# Mutational analysis of a minibinder against Bacillus subtilis YclJ

Target, from the uncharacterized transcriptional regulatory protein YclJ: MKILMIEDNVSVCTMTEMFFFKEGFEAEFVHDGLEGYQRFTEENWDLIILDIMLPSMDGVTICRKIRETSTVPIIMLTAKDTESDQVIGFEMGADDYVTKPFSPLTLVARIKAVIRRYKATGKAVIDEDMIETECFTINKKTREVLLNGEPVENLTPKEFDLLYYLVQNPRQVFSREQLLEQVWGYQFYGDERTVDVHIKRLRKKLASEDKPFLYTVWGVGYKFDED

Starting binder, 87 residues: SVEKYERQLLELDQNRKIAAELFAAFADEMSEKMIAAEQGDTGPGAMSDQDKEDLKEMTARFRKFKRAYKANRKEVFKKYKEALAAQ

Predicted starting complex, target first:
């Protein structure tokens, strides 16, 4: 597994390198935003870790540019007092946020979870983490989604997680706050608009001719309904 | 601003604590493997040659972190003092 971390603080990078070494992660560290983006374009990466505040090019801009060409998992590092930057980062396509100062154990756990879900390739599952509905077949272990028997490709990790959660609970309406807590977790400091952005992207990727599947219940939240 | 640099100093010191705790936990794990090997255990819970190399590499990385932390803290503290003098 190969990780690109773009972070200008050298002591943060060397701390993270210790944890990545313990976990057996291969990682490259870049301390400048423009150089980091260039480095991204030069090779294939399994996951990007990206600080918002960077010299030359900020992390929100880098995230947007990466999303123009790639669905690679992106975890943003952010300060607690920049909620507007967090919301903008999710609008540009980040999958998760970790606030600074962070527990490196938490970061490693989130990396493992995201990668396992994004690139899982599995044999037959003994306990099936499968959802089968009239239109959908979703395998949690392999992270494969079939819509009417056809693959739904290019789901980012959080797009998959959100879809999986909603499809598990058909016709149940969830508020944006509930979806943030259940899909992004209690430690997420982002704005509720993060949910809106991911719903918008899912709708586009599920745009078959027949049904919207994901409905806005105005003033309340979102639901999945296949009829 | 002064508050910006105060926050940066707090973050740096918290990160040093976290890194030191990781290294201490790793060293304790290696110590447990060494004790198991001295008692004749040859299983995966006992000290291997790879474990010895990993301990050397983790120690070197912790030393690298400490040097980077010291340099970074010195720079931020200098900016903090400059911000105070400008008030």
């Amino acid at each position: 597994m190969k990780i690109l971390m773009i972070e200008d603080n050298v002591s943060v990078c060397t701390m993270t390198e210790m944890f990545f070494f313990k976990e057996g992660f291969e990682a490259e560290f870049v301390h400048d935003g423009l150089e980091g983006y260039q480095r991204f374009t030069e090779e294939n990466w399994d996951l990007i870790i990206l600080d918002i505040m960077l010299p030359s090019m900020d992390g929100v801009t880098i995230c947007r540019k990466i999303r123009e060409t790639s669905t690679v998992p992106i975890i943003m590092l952010t300060a607690k007092d920049t909620e507007s930057d967090q919301v903008i980062g999710f609008e540009m396509g980040a999958d998760d946020y970790v606030t600074k100062p962070f527990s490196p154990l938490t970061l490693v756990a989130r990396i493992k979870a995201v990668i396992r879900r994004y690139k899982a390739t599995g044999k037959a599952v003994i306990d099936e983490d499968m959802i089968e509905t009239e239109c959908f077949t979703i395998n949690k272990k392999t992270r494969e989604v079939l819509l009417n028997g056809e693959p739904v490709e290019n789901l980012t990790p959080k797009e998959f997680d959100l879809l999986y959660y909603l499809v598990q609970n058909p016709r149940q309406v969830f508020s944006r706050e509930q979806l943030l807590e259940q899909v992004w977790g209690y430690q997420f400091y982002g704005d509720e608009r993060t949910v809106d952005v991911h719903i918008k992207r899912l709708r586009k990727k599920l745009a078959s001719e027949d049904k919207p599947f994901l409905y806005t219940v105005w003033g309340v939240g979102y639901k999945f309904d296949e009829d | 601003s002064v508050e910006k640099y105060e926050r940066q100093l707090l973050e740096l010191d918290q990160n040093r604590k976290i890194a030191a705790e990781l290294f201490a936990a790793f060293a304790d794990e290696m110590s447990e493997k060494m004790i198991a090997a001295e008692q004749g255990d040859t299983g995966p819970g006992a000290m291997s040659d790879q474990d010895k190399e990993d301990l050397k590499e983790m120690t070197a990385r912790f030393r690298k972190f400490k040097r980077a932390y010291k340099a970074n803290r010195k720079e931020v503290f200098k900016k903090y003092k400059e911000a105070l003098a400008a008030q």

The site centers on a target helix presenting hydrophobic Met15, Met18, Phe19 and Phe21, bordered by polar Asn9, Ser11, Thr14, Glu17 and Lys22. Binder helix 1 lies against Met15, Met18 and Phe19 and reaches the target loop at Pro101, while helix 2 spans the target from Asn9 to Lys22. All structures and outcomes are computational predictions, untested by experiment.

## Step 1: Q14R+F26Y

According to the prediction, Q14R+F26Y makes the binder worse at holding the target. Neither Gln14 nor Phe26, on binder helix 1, contacts the target steadily at the start. The variant adds a positive charge and a hydroxyl but cannot be placed confidently, so the loss is unexplained. The starting design is kept.

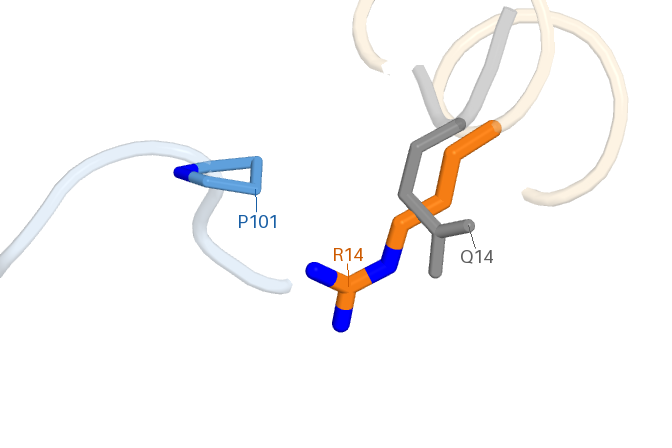
Q14R near target Pro101, with the old side chain gray, the new one orange and target residues blue. These views use one predicted model apiece and draw its polar contacts as dashes; some don't hold up in repeat predictions, and the text doesn't count them.

## Step 2: L22F

Following L22F, the target is predicted to be bound far better than by the starting design. Leu22 on binder helix 1 rests against target Met18 and Phe19. Phenylalanine keeps both contacts and reaches target Lys22, although binder Phe65 loses target Met18. The longer side chain probably fills this hydrophobic patch better. L22F is carried forward.

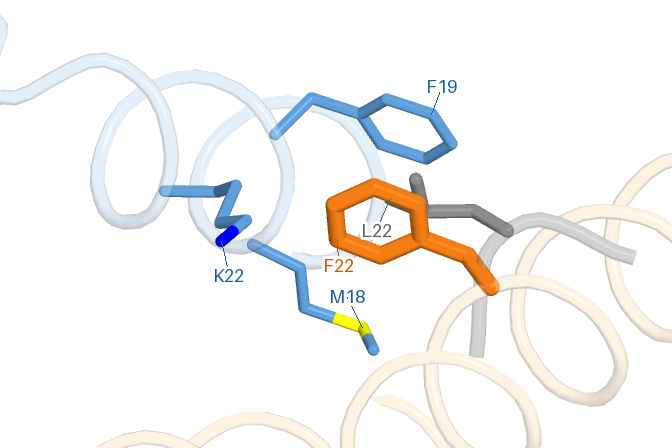
L22F with target Met18, Phe19 and Lys22.

## Step 3: Q14R+F26Y

With binder Phe22 in place, Q14R+F26Y seems to help predicted binding slightly. Binder Arg14 hydrogen-bonds to the backbone of target Phe102, where glutamine had no steady partner. Binder Tyr26 lies against target Lys22, as Phe26 does in this background. The contrast with step 1 suggests that the pair helps only once the central packing is secure. Both mutations are retained.

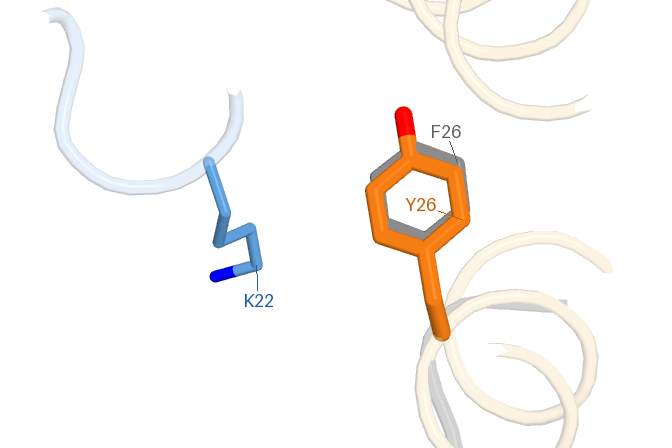
F26Y with target Lys22.

## Step 4: E11W+F23L+R61F

For the E11W+F23L+R61F variant, predicted affinity falls far below that of the best design so far. Binder Trp11 extends the contact with target Pro101 to Val12, Lys100 and Phe102, and binder position 23 still only grazes target Met18. On helix 2, Phe61 stays against target Glu17 and Phe21 but cannot form arginine's salt bridge to Glu17. Binder Ile18 and Met58 also lose target Met15 and Lys22, respectively. Lost charge pairing or added bulk at the loop may be responsible, and the set is discarded.

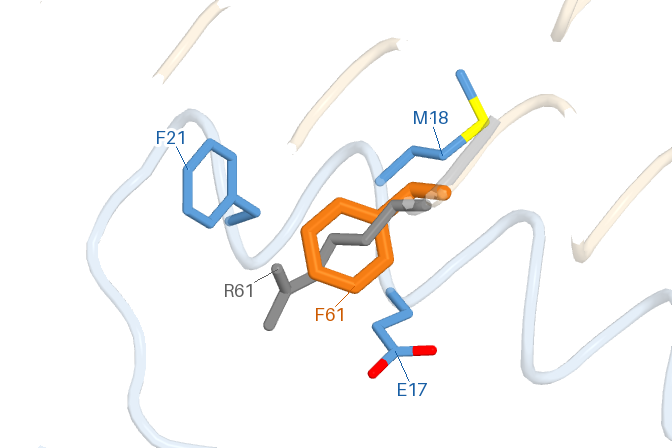
R61F with target Glu17, Met18 and Phe21.

## Step 5: I18G+A19F+F22I

Under I18G+A19F+F22I, the modelled interface becomes far weaker. Binder Ile18 and Phe22 previously covered target Met15, Met18, Phe19 and Lys22, with binder Ala19 brushing the methionines. The binder now sits differently, and none of these positions makes steady contact. Stripping hydrophobic surface while enlarging a small neighbor plausibly spoils the fit of helix 1. None of the mutations is kept.

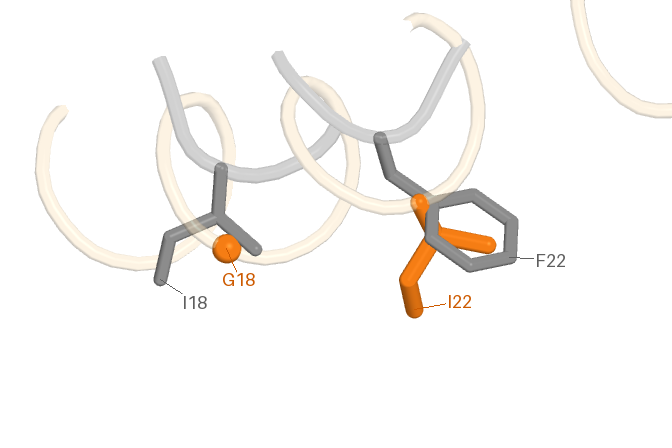
F22I and I18G, with the old binder superimposed on the new pose.

## Step 6: E29G

According to the prediction, E29G leaves the binder about as good at holding the target. Glu29 on binder helix 1 only skims target Lys22, and glycine has no steady contact, so there appears to be little to lose. Glu29 stays.

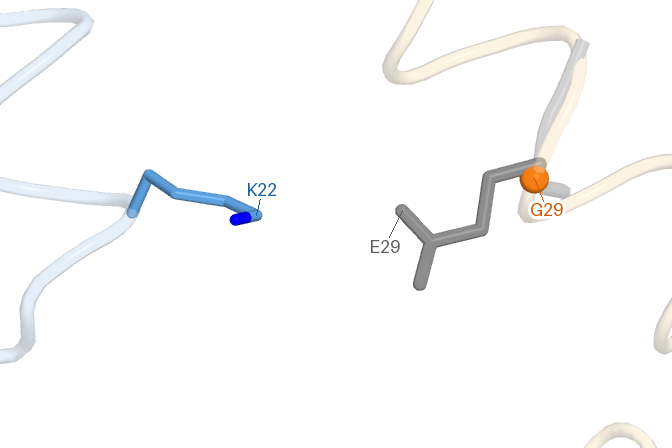
E29G with target Lys22.

## Step 7: Y26F+E57A+N72E

Following Y26F+E57A+N72E, the target is expected to be bound slightly better than by the best design so far. Each binder position keeps its target partners: the restored Phe26 meets Lys22, Ala57 meets Phe21, and Glu72 hydrogen-bonds to Asn9 and Ser11. Alanine removes a charge beside an aromatic ring, and glutamate is a strong hydrogen-bond acceptor, but neither effect is isolated. All three mutations are carried forward.

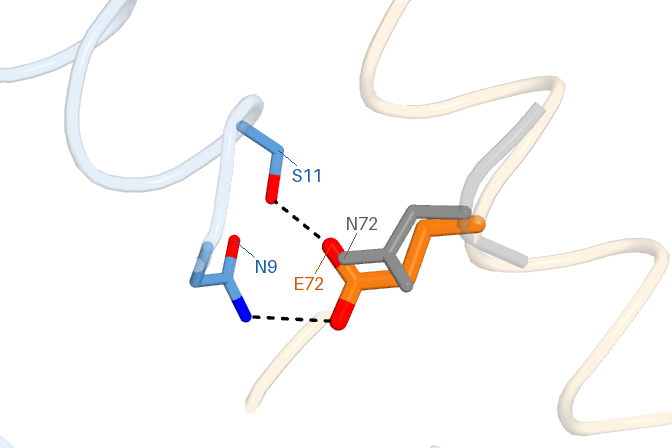
N72E with target Asn9 and Ser11.

## Step 8: R14A+F22L

R14A+F22L seems to hurt predicted binding severely. Binder Ala14 gives up arginine's light contacts with target Pro101, Phe102 and Ser103. Binder Leu22 keeps target Met18 and Phe19 but loses Lys22, whose salt bridge to binder Glu29 also disappears. Helix 1 may thus be loosened at two points, and the pair is rejected.

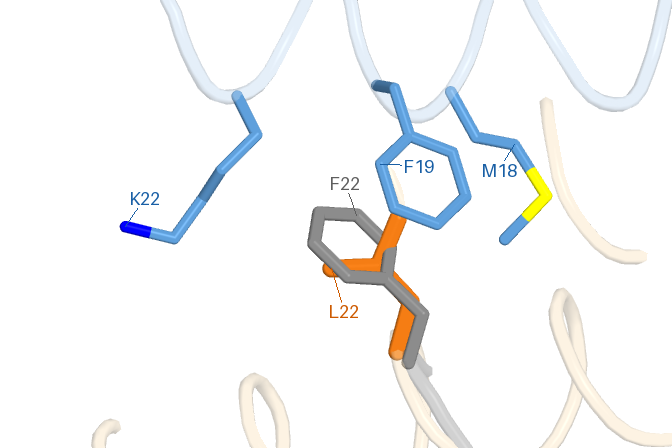
F22L with target Met18, Phe19 and Lys22.

## Step 9: F22M+F65L

For the F22M+F65L variant, computed affinity falls sharply relative to the best design so far. Each binder helix loses a ring: Phe22 over target Met18, Phe19 and Lys22, and Phe65 over target Ser11, Thr14 and Met15. No reliable pose emerges, so the new contacts are unknown. Neither mutation is retained.

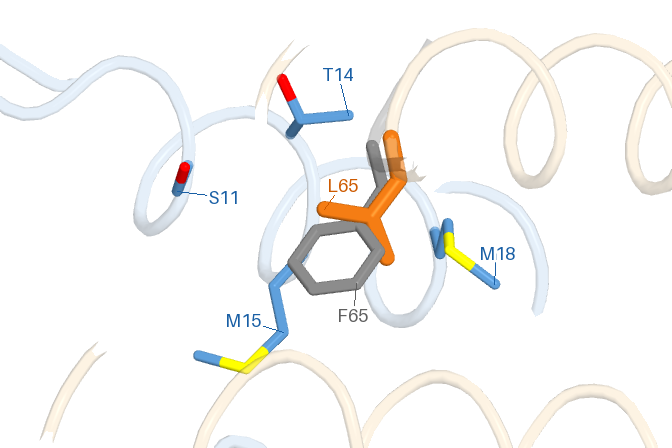
F65L with target Ser11, Thr14, Met15 and Met18.

## Step 10: F26E+K64H

Under F26E+K64H, the interface is predicted to become much weaker. Binder Phe26 previously lay against target Lys22, while binder Lys64 touched target Thr14 and formed a salt bridge with Glu17. The pose changes, and neither replacement finds a steady partner. Glutamate offers less nonpolar surface, and histidine is shorter than lysine and mostly neutral, so either could contribute. The pair is discarded.

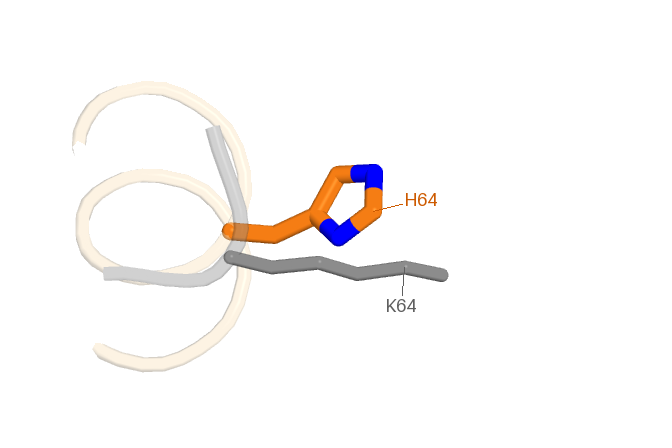
K64H, with the old binder superimposed on the new pose.

## Step 11: F22M

According to the prediction, F22M makes the binder no clearly better or worse at holding the target. Binder Met22 keeps target Met18 and Phe19 without reaching Lys22, suggesting that a long, flexible hydrophobic chain can substitute for the ring. This result implicates F65L in the loss at step 9, at least alongside Met22. The binder keeps Phe22.

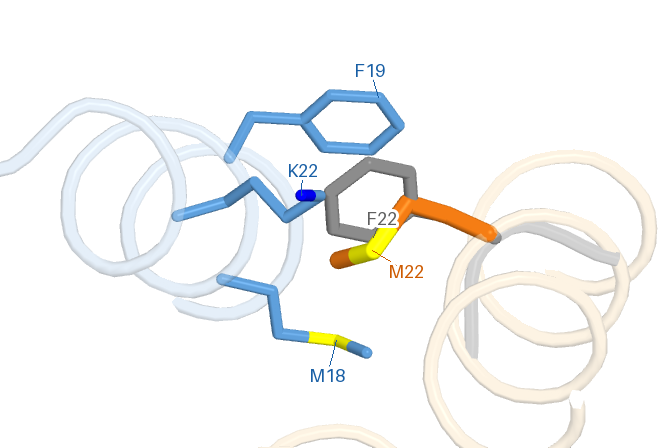
F22M with target Met18, Phe19 and Lys22.

## Step 12: F23Y+F62I+K64T

Following F23Y+F62I+K64T, the target is predicted to be bound about as well as by the best design so far. Like the residues they replace, binder Tyr23 grazes target Met18 and binder Ile62 rests against it. Binder Thr64 only brushes target Thr14, and the salt bridges from binder positions 29, 61 and 64 are lost. These charge pairs appear dispensable here, which hints that losing the Lys64 bridge does not alone explain step 10. The set is not adopted.

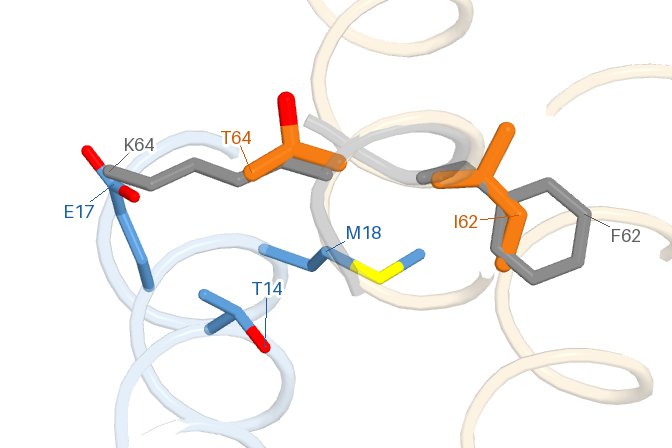
K64T and F62I with target Thr14, Glu17 and Met18.

## Step 13: F22L+E29L

F22L+E29L appears to hurt binding in the prediction. Binder Leu22 here reaches target Met18, Phe19 and Lys22, but that lysine loses both its salt bridge to binder position 29 and its contact with binder Phe26. Simply reaching the lysine from position 22 therefore seems insufficient. Both mutations are dropped.

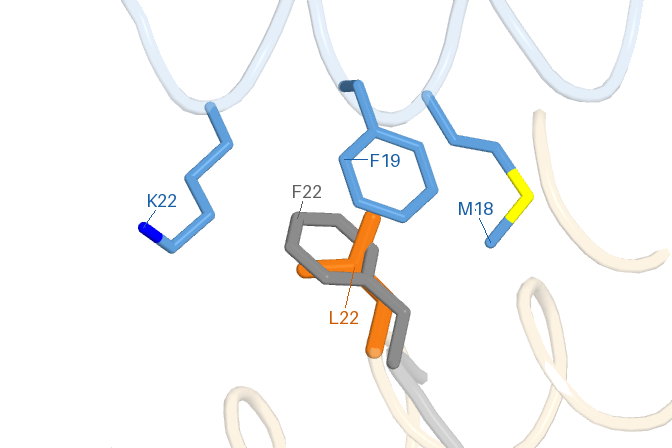
F22L with target Met18, Phe19 and Lys22.

## Step 14: F22L+K70E

For the F22L+K70E variant, predicted affinity falls relative to the best design so far. Binder Leu22 meets only target Met18 and Phe19, and binder Glu29 loses its salt bridge. Position 70 on helix 2 has no steady target contact with either charge, making leucine the likelier cause, although a longer-range electrostatic effect is possible. The pair is not kept.

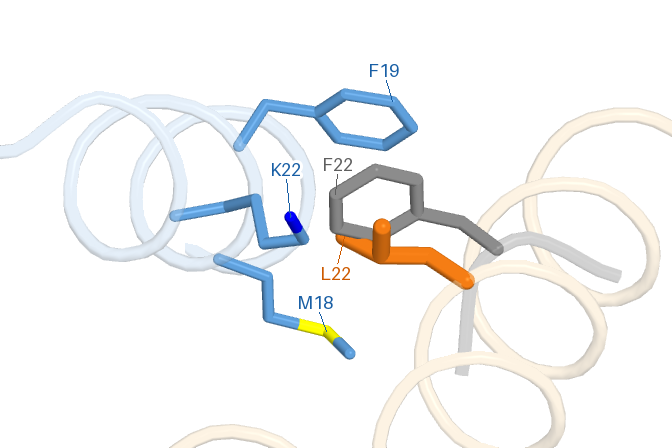
F22L with target Met18, Phe19 and Lys22.

## Step 15: R7K+R14Q+F22L

Under R7K+R14Q+F22L, the modelled interface becomes far weaker. Binder position 7 has no steady partner before or after, Gln14 loses touch with the target loop, and Leu22 misses target Lys22. Binder Ile18 also loses target Met15. As in step 8, F22L fares especially poorly when Arg14 is replaced too, suggesting that arginine contributes despite its light contacts. The set is rejected.

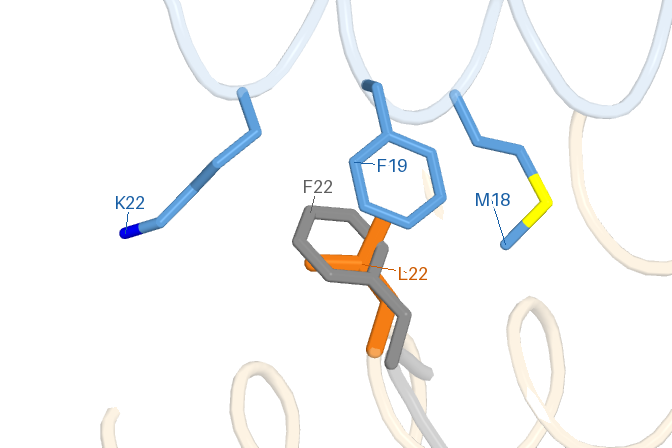
F22L with target Met18, Phe19 and Lys22.

## Final design: Q14R+L22F+E57A+N72E

The best design overall comes from step 7. It has a confidently modelled interface and is predicted to bind far better than the start.

Final binder: SVEKYERQLLELDRNRKIAAEFFAAFADEMSEKMIAAEQGDTGPGAMSDQDKEDLKAMTARFRKFKRAYKAERKEVFKKYKEALAAQ

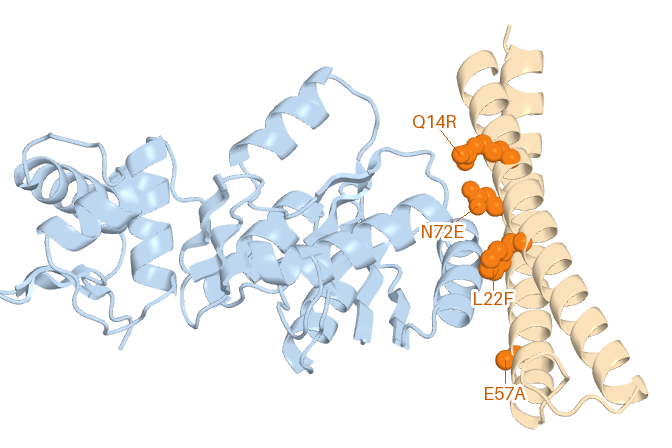
The final complex, with the target pale blue, the binder pale orange and side chains that differ from the start as orange spheres.

The predictions favor hydrophobic coverage of target Met15, Met18 and Phe19. Binder position 22 does best with phenylalanine or methionine, and position 65 appears to prefer phenylalanine to leucine. Binder Ile18, Met58 and a hydrophobic residue at 62 complete this core.

At the edges, where the evidence comes from combined mutations, the predictions favor binder Arg14 near the target loop, an aromatic residue at 26 against target Lys22, Ala57 beside target Phe21, Arg61 over target Glu17 and Phe21, and Glu72 facing target Asn9 and Ser11. Individual salt bridges seem less important than packing. The predictions argue against leucine at binder position 22, especially without Arg14, and against shrinking binder positions 18 and 22 while enlarging Ala19.